The target is a DUF4351 domain-containing protein from a Poribacteria bacterium, possibly just one domain of it: MAKSMADVLREEGIKRGREEGKAQAKRENIIKLLQIRFENVPETVTQKVKRIRSLSRLNSLFEKAASIDSLDDFDE

The starting binder is a nanobody (VHH): QVQLVESGGRLVQTGGSLRLSCAASGDTSGLFLEGWFRQAPGKEREFVAAIIGPDGDTYYADSVAGRFTISRDNAKNTVALQMNSLKPEDTAIYYCAALKIKYVRRATFYWGQGTQVTVSS

Predicted structure:
């Protein structure tokens, strides 16, 4: 049974919404993790994180946020 | 204080699978991050996987993405790491970790004793 055009568009919209929700959650969690671990997180750092759209890039930034010993190493 | 106890590490063949478990006890309120780190001989400890917050959002190191799955059972206070398609470079001591928020901006990582995973060719 072939999918209608409406079914295809609806499924793509649901997929895109899930991806945006994941990205927003990841941005928020990275910022929270940095703020929990480090005393003075500059707004320049938080704004950089807020602009990142790629889930792959956000996962890599989370790995750094969880691993670094100094905030100076985050922007590397 | 939080105590973390890992189990499940053993010798497996390349391509094999293994499930690690971490039991948390003590004052487990206020946990923000629950996850796994690993340390191979002669290398620094590295992040593997984590679950964050009540929604259970998951994060994976690039080296394990698509092969490892972290899950959490809040009723049992356990966190599990399912490891599939294992490679020799996955050989390490795996540590369960939790990050607890004690006060505003005061947080403490808690670590388990470690469980050895060895992947043979």
């Amino acid at each position: 049974m072939a999918k209608s055009m409406a079914d295809v568009l609806r499924e793509e919209g649901i997929k895109r919404g899930r991806e945006e929700g994941k990205a927003q959650a990841k941005r928020e969690n990275i910022i929270k993790l940095l703020q929990i671990r480090f005393e003075n997180v500059p707004e320049t750092v938080t704004q950089k994180v807020k602009r990142i759209r790629s889930l792959s890039r956000l996962n890599s930034l989370f790995e750094k946020a969880a691993s670094i010993d100094s905030l100076d190493d985050f922007d590397e | 204080q939080v105590q973390l106890v890992e189990s499940g590490g053993r010798l497996v063949q390349t391509g094999g699978s293994l499930r690690l478990s971490c039991a948390a006890s003590g004052d487990t309120s206020g946990l923000f991050l629950e996850g796994w780190f690993r340390q191979a001989p002669g290398k620094e400890r590295e992040f593997v996987a984590a679950i964050i917050g009540p929604d259970g959002d998951t994060y994976y190191a690039d080296s394990v993405a698509g092969r490892f799955t972290i899950s959490r059972d809040n009723a049992k206070n356990t966190v599990a790491l399912q490891m599939n398609s294992l490679k020799p470079e996955d050989t390490a001591i795996y540590y369960c970790a939790a990050l607890k928020i004690k006060y505003v901006r005061r947080a403490t990582f808690y670590w388990g004793q470690g469980t050895q995973v060895t992947v043979s060719s």

On the target, the site includes a helical stretch bearing K26, N29, K32, L33, Q35, I36 and R37, the loop residues F38 and E39, and another helical stretch bearing S60, F62, E63 and A66. The nanobody meets it with its three variable loops, CDR1 to CDR3, and part of its framework. Numbering is sequential along each chain, with no antibody scheme applied.

All structures and outcomes here are computed predictions, and none is a laboratory measurement. Each step substitutes binder residues in the running best, initially the starting nanobody, and is compared with it.

## Step 1: positions 32, 52 and 59

What happens with F32->M in CDR1, together with I52->V and Y59->L in CDR2? The modelled interaction gets much weaker. Originally, binder F32 rests against target K32, L33 and I36, while I52 touches target N29 and F62. Binder Y59 lies against target K26 and F62 and hydrogen-bonds to N29, which a leucine side chain cannot do. The variant cannot be placed reliably, so its contacts are unknown, and no single substitution can be blamed.

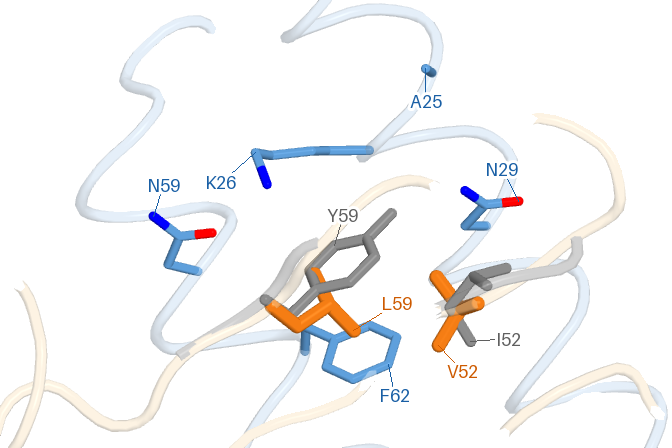
Y59->L and I52->V near target K26, N29 and F62, overlaid on the earlier pose, with old side chains gray, new ones orange and target residues blue. In every panel, a dashed line is a polar contact in that particular model; the discussion ignores those that don't recur across predictions.

## Step 2: position 32

How does F32->H fare alone? It gives a predicted loss. Histidine keeps a flat ring but is smaller and more polar. Its placement is uncertain, though it probably suits the greasy surface of target L33 and I36 less well than phenylalanine does.

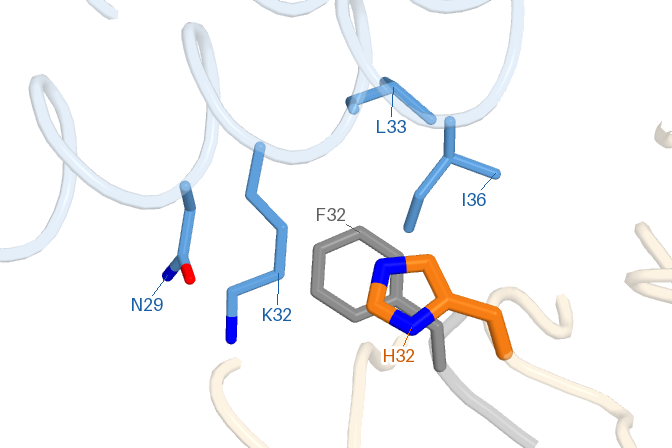
F32->H beside target N29, K32, L33 and I36.

## Step 3: positions 57, 59 and 109

What follows from D57->E and Y59->F in CDR2, plus F109->A in CDR3? The modelled interaction weakens. Binder D57 only grazes target A25 and N29. The other substitutions remove the Y59 hydroxyl, the likely partner of target N29, and the ring that leans on target R37. Either removal could matter, but they come together and leave no dependable structure.

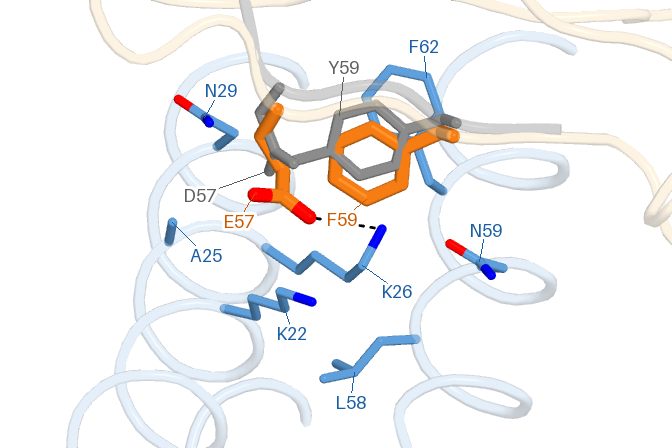
Y59->F and D57->E near target A25, K26, N29 and F62.

## Step 4: positions 50, 58 and 105

What is the effect of A50->R and T58->Y in CDR2, with R105->K in CDR3? The result is a large predicted loss. Binder A50 sits against target F62, T58 hydrogen-bonds through its backbone to target K26, and R105 just brushes target Q35, I36 and E39. A long, charged arginine might crowd target F62, but the binding arrangement is unresolved and the other substitutions may contribute.

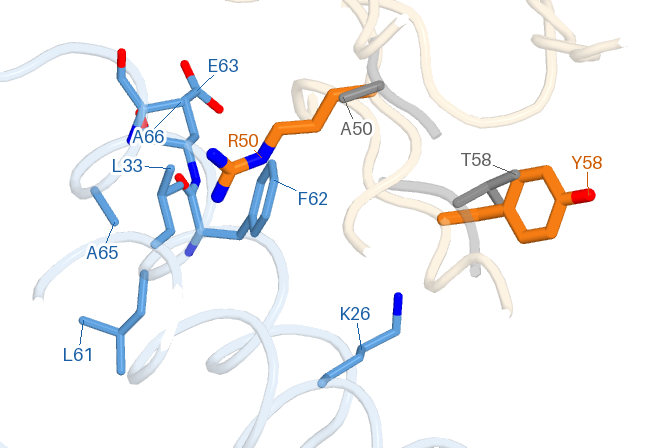
A50->R and T58->Y near target K26, F62, E63 and A66, overlaid on the earlier pose.

## Step 5: position 107

Where does A107->F in CDR3 take the design? To a predicted loss. The binder's alanine nestles against target I36. Phenylalanine is a reasonable chemical partner for isoleucine, so bulk is the likelier problem, although no trustworthy pose is available to show a clash.

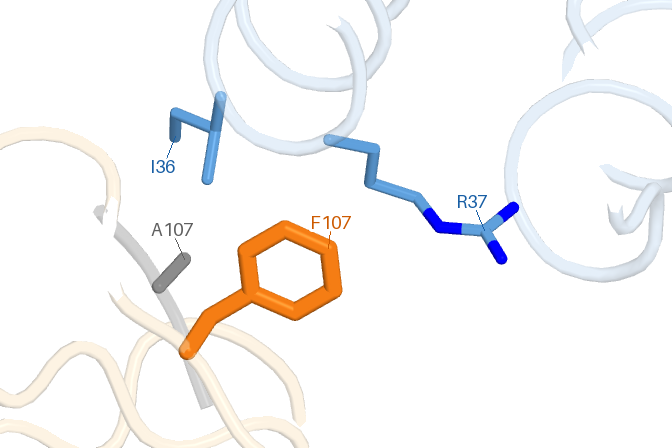
A107->F beside target I36 and R37.

## Step 6: position 50

What does A50->N do by itself? The modelled interaction becomes far weaker, and the nanobody has no clear placement. A methyl group facing the ring of target F62 gives way to a larger, polar amide. Together with the arginine of step 4, this suggests a tight, nonpolar spot, although size and polarity are not tested separately.

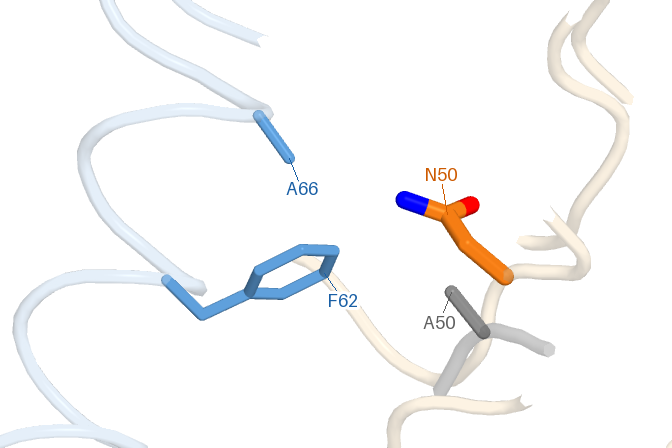
A50->N beside target F62 and A66.

## Step 7: positions 32, 58 and 59

How do F32->L, T58->V and Y59->P work out together? They bring a large predicted loss. The binder gives up the ring against target K32, L33 and I36, and the tyrosine serving target K26, N29 and F62. Proline also restricts the backbone right beside binder position 58, whose main chain bonds to target K26. These remain candidate causes, since the new contacts cannot be read.

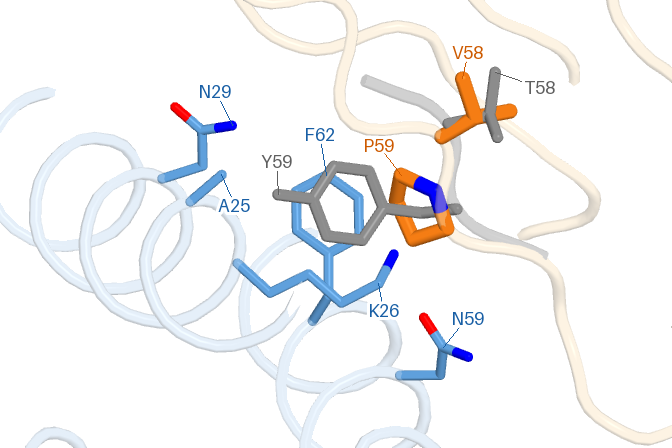
Y59->P and T58->V near target K26, N29 and F62, overlaid on the earlier pose.

## Step 8: position 109

What comes of F109->L? The modelled interaction gets weaker. Leucine is still hydrophobic, but it lacks the flat face that binder F109 offers target R37. Aromatic rings often lie well against arginine, so the ring may be what is missed, though the variant's pose is too uncertain to confirm it.

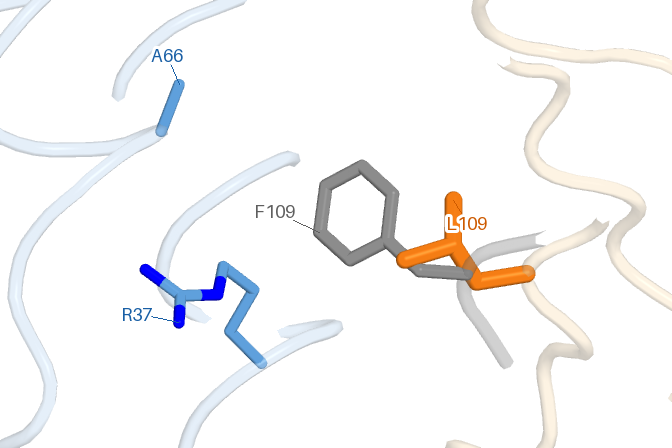
F109->L beside target R37 and A66.

## Step 9: positions 57, 105 and 109

What if D57->N and R105->L accompany F109->L? The predicted loss is large, and no reliable complex emerges. The leucine facing target R37 is already unfavorable alone. The other substitutions remove binder charges near target N29 and E39 and appear to deepen the loss, which their faint original contacts do little to explain.

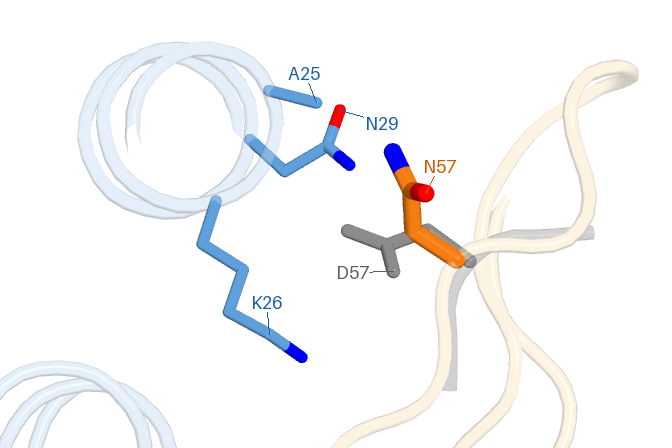
D57->N near target A25, K26 and N29.

## Step 10: position 99

How does the design respond to L99->Q in CDR3? Its modelled interaction weakens. Binder L99 makes a hydrophobic contact with target I36, whose side chain offers nothing for glutamine's amide to bond with. That mismatch is a plausible cause, although the glutamine's position is not established.

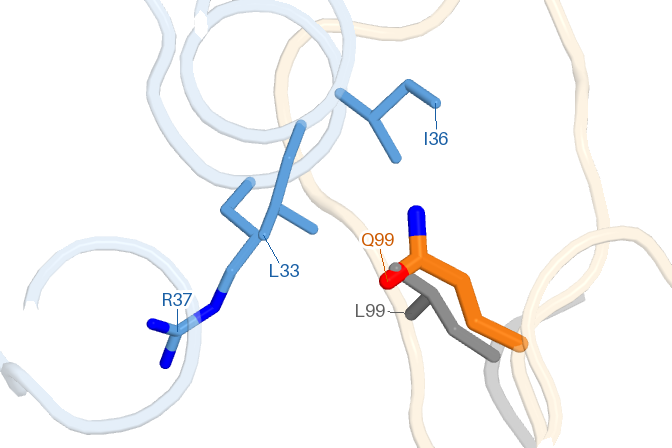
L99->Q near target L33, I36 and R37, overlaid on the earlier pose.

## Step 11: positions 59, 99 and 101

What results from Y59->A, with L99->I and I101->M in CDR3? A large predicted loss follows. Alanine has neither the reach nor the hydroxyl that binder Y59 presents to target K26, N29 and F62. The CDR3 substitutions stay hydrophobic but reshape side chains touching target I36. With no convincing pose, these effects cannot be separated.

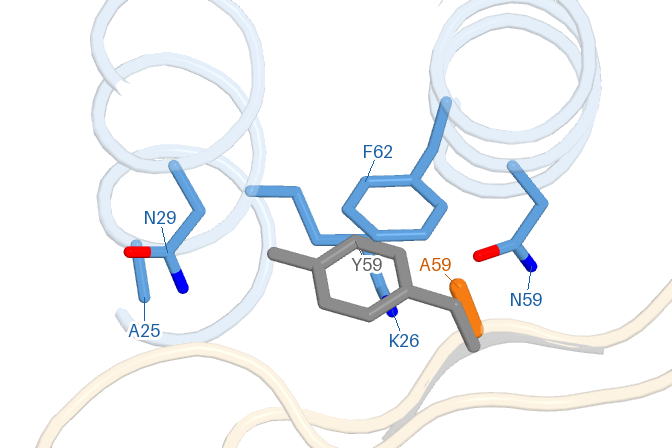
Y59->A near target K26, N29 and F62, overlaid on the earlier pose.

## Step 12: position 109

What does F109->Y do? The modelled interaction gets much stronger, and this variant becomes the running best. Tyrosine keeps the contact with target R37 and adds a hydrogen bond to the backbone of target A66. Its hydroxyl is the only chemical addition, so the ring probably now ties the two helical stretches together.

Elsewhere, binder L99 gains contact with target R37, and binder R105 settles against target E39 in a salt bridge. Later steps build on Y109.

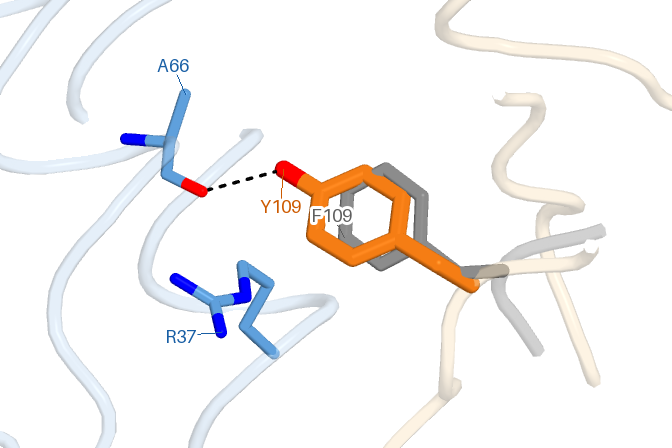
F109->Y beside target R37 and A66.

## Step 13: position 99

How does L99->K fare on this background? It produces a large predicted loss, with no credible placement. Binder L99 touches both I36 and R37 of the target, so lysine would bring a positive charge up to a hydrophobic side chain and another positive charge. As with glutamine, the inference is that polarity suits this position poorly.

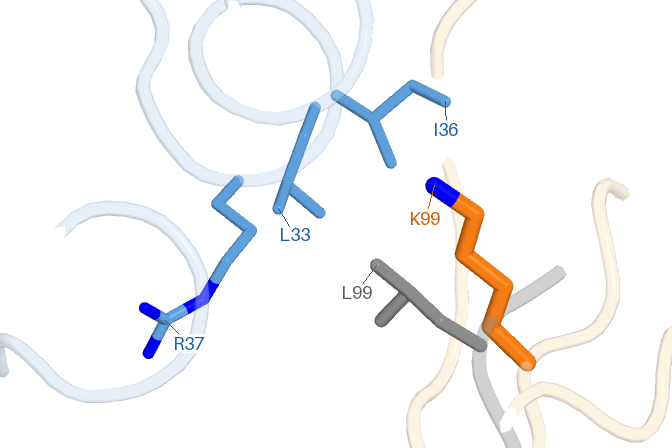
L99->K near target L33, I36 and R37, overlaid on the earlier pose.

## Step 14: position 105

What changes with R105->S? The modelled interaction stays about level, and the running best keeps R105. Serine gives up the salt bridge to target E39 and finds no lasting partner. Meanwhile, binder R106 comes to rest on target R37 and F38, and binder D62 no longer sits close to the similarly charged target E63. These shifts may compensate, or the bridge may simply contribute little.

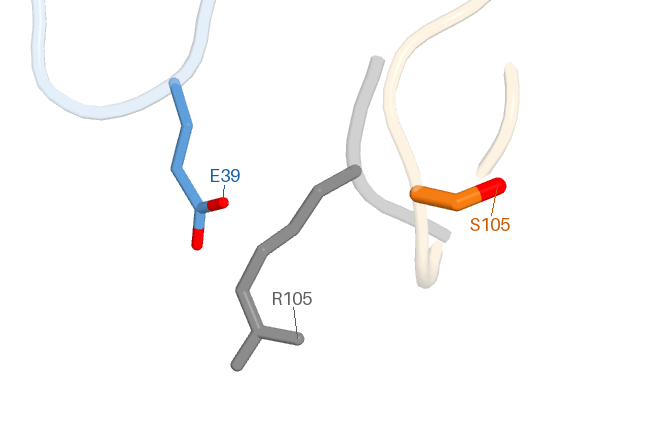
R105->S near target E39.

## Step 15: position 32

What is the outcome of F32->V? It is a predicted loss. Valine still touches target I36 but no longer reaches target K32 or L33. Binder F37 also loses target A66, and binder L99 loses target I36. A new salt bridge from binder R106 to target E39 and relief of the repulsion between binder D62 and target E63 do not make up the difference. Taken with histidine, this suggests that the position needs both size and hydrophobicity.

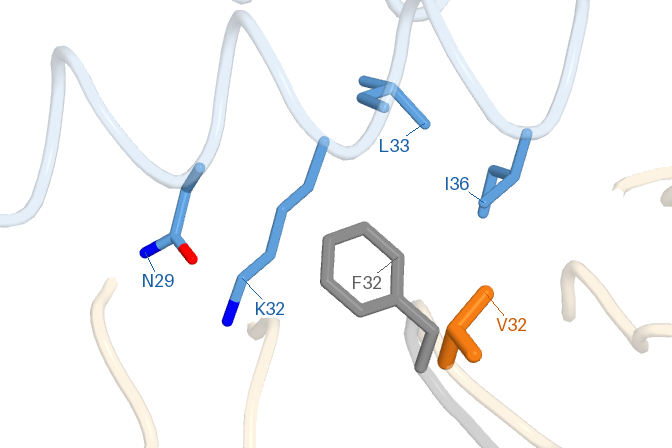
F32->V beside target N29, K32, L33 and I36.

## Step 16: positions 33, 52 and 99

What do L33->I in CDR1, I52->T and L99->F do together? The modelled interaction gets far weaker. The substitutions shift the branch point of a side chain touching target L33, add polarity beside target N29 and F62, and put a bulkier group against target I36 and R37. Any of these could disturb the fit, and the structure is too doubtful to say which.

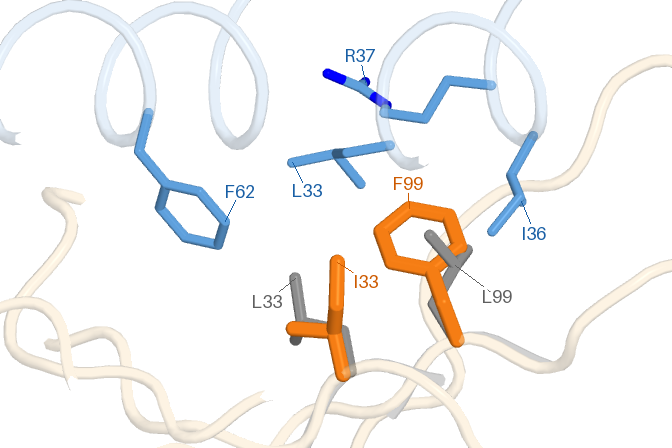
L99->F and L33->I near target L33, I36, R37 and F62.

## Step 17: positions 33, 52 and 101

What do L33->F, I52->V and I101->V do together? They give a predicted gain, and the running best takes on all three. Binder position 33 trades its contact with target L33 for contacts with target F62 and A66. Binder V52 keeps target N29 and F62, while V101, like the isoleucine before it, only skims target I36. In addition, binder F32 reaches target N29 and binder R106 meets target F38.

The new ring is a tempting explanation, but no variant isolates it. I52->V also appears in step 1, a reminder that a group's outcome does not describe each member.

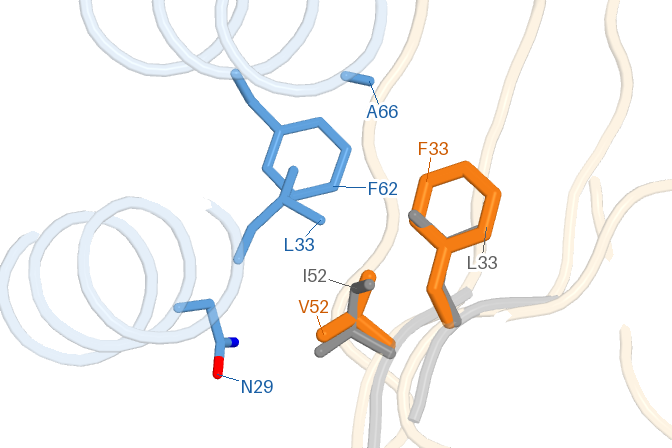
L33->F and I52->V near target N29, L33, F62 and A66.

## The resulting design

The best design overall carries L33->F, I52->V, I101->V and F109->Y: QVQLVESGGRLVQTGGSLRLSCAASGDTSGLFFEGWFRQAPGKEREFVAAIVGPDGDTYYADSVAGRFTISRDNAKNTVALQMNSLKPEDTAIYYCAALKVKYVRRATYYWGQGTQVTVSS

Its interface is predicted with confidence, and its modelled interaction is much stronger than that of the starting nanobody.

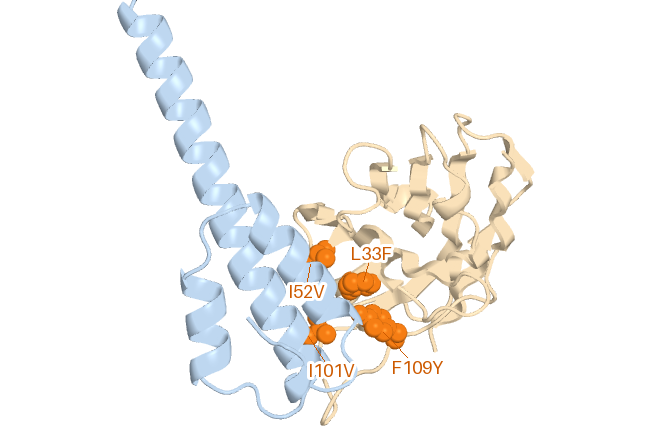
The whole final complex, with the target pale blue, the binder pale orange and side chains that differ from the start as orange spheres.

## What this target wants

The predictions favor hydrophobic cover over two neighboring patches. One, around target L33 and I36, suits a large nonpolar ring at binder position 32 and a small alanine at 107. The other, around target F62 and A66, is covered by binder F33, F37, F47 and V52, with a small, nonpolar residue preferred at 50. Beside target R37, leucine remains the choice at binder position 99.

The clearest preference is for tyrosine at binder position 109, with a ring for target R37 and a hydroxyl for the backbone of target A66. Binder Y59 similarly combines ring contacts with a hydrogen bond to target N29. Every design replacing it shows a predicted loss, though it is never changed alone. Further hydrogen bonds link binder T58 to target K26, and binder K102, R106 and A107 to the target stretch from Q35 to F38. The salt bridge from binder R105 to target E39 appears dispensable.

On the binder, the predictions argue against polar or charged side chains at 50 and 99, a smaller or more polar one at 32, a bulky ring at 107, and removing the ring at 109.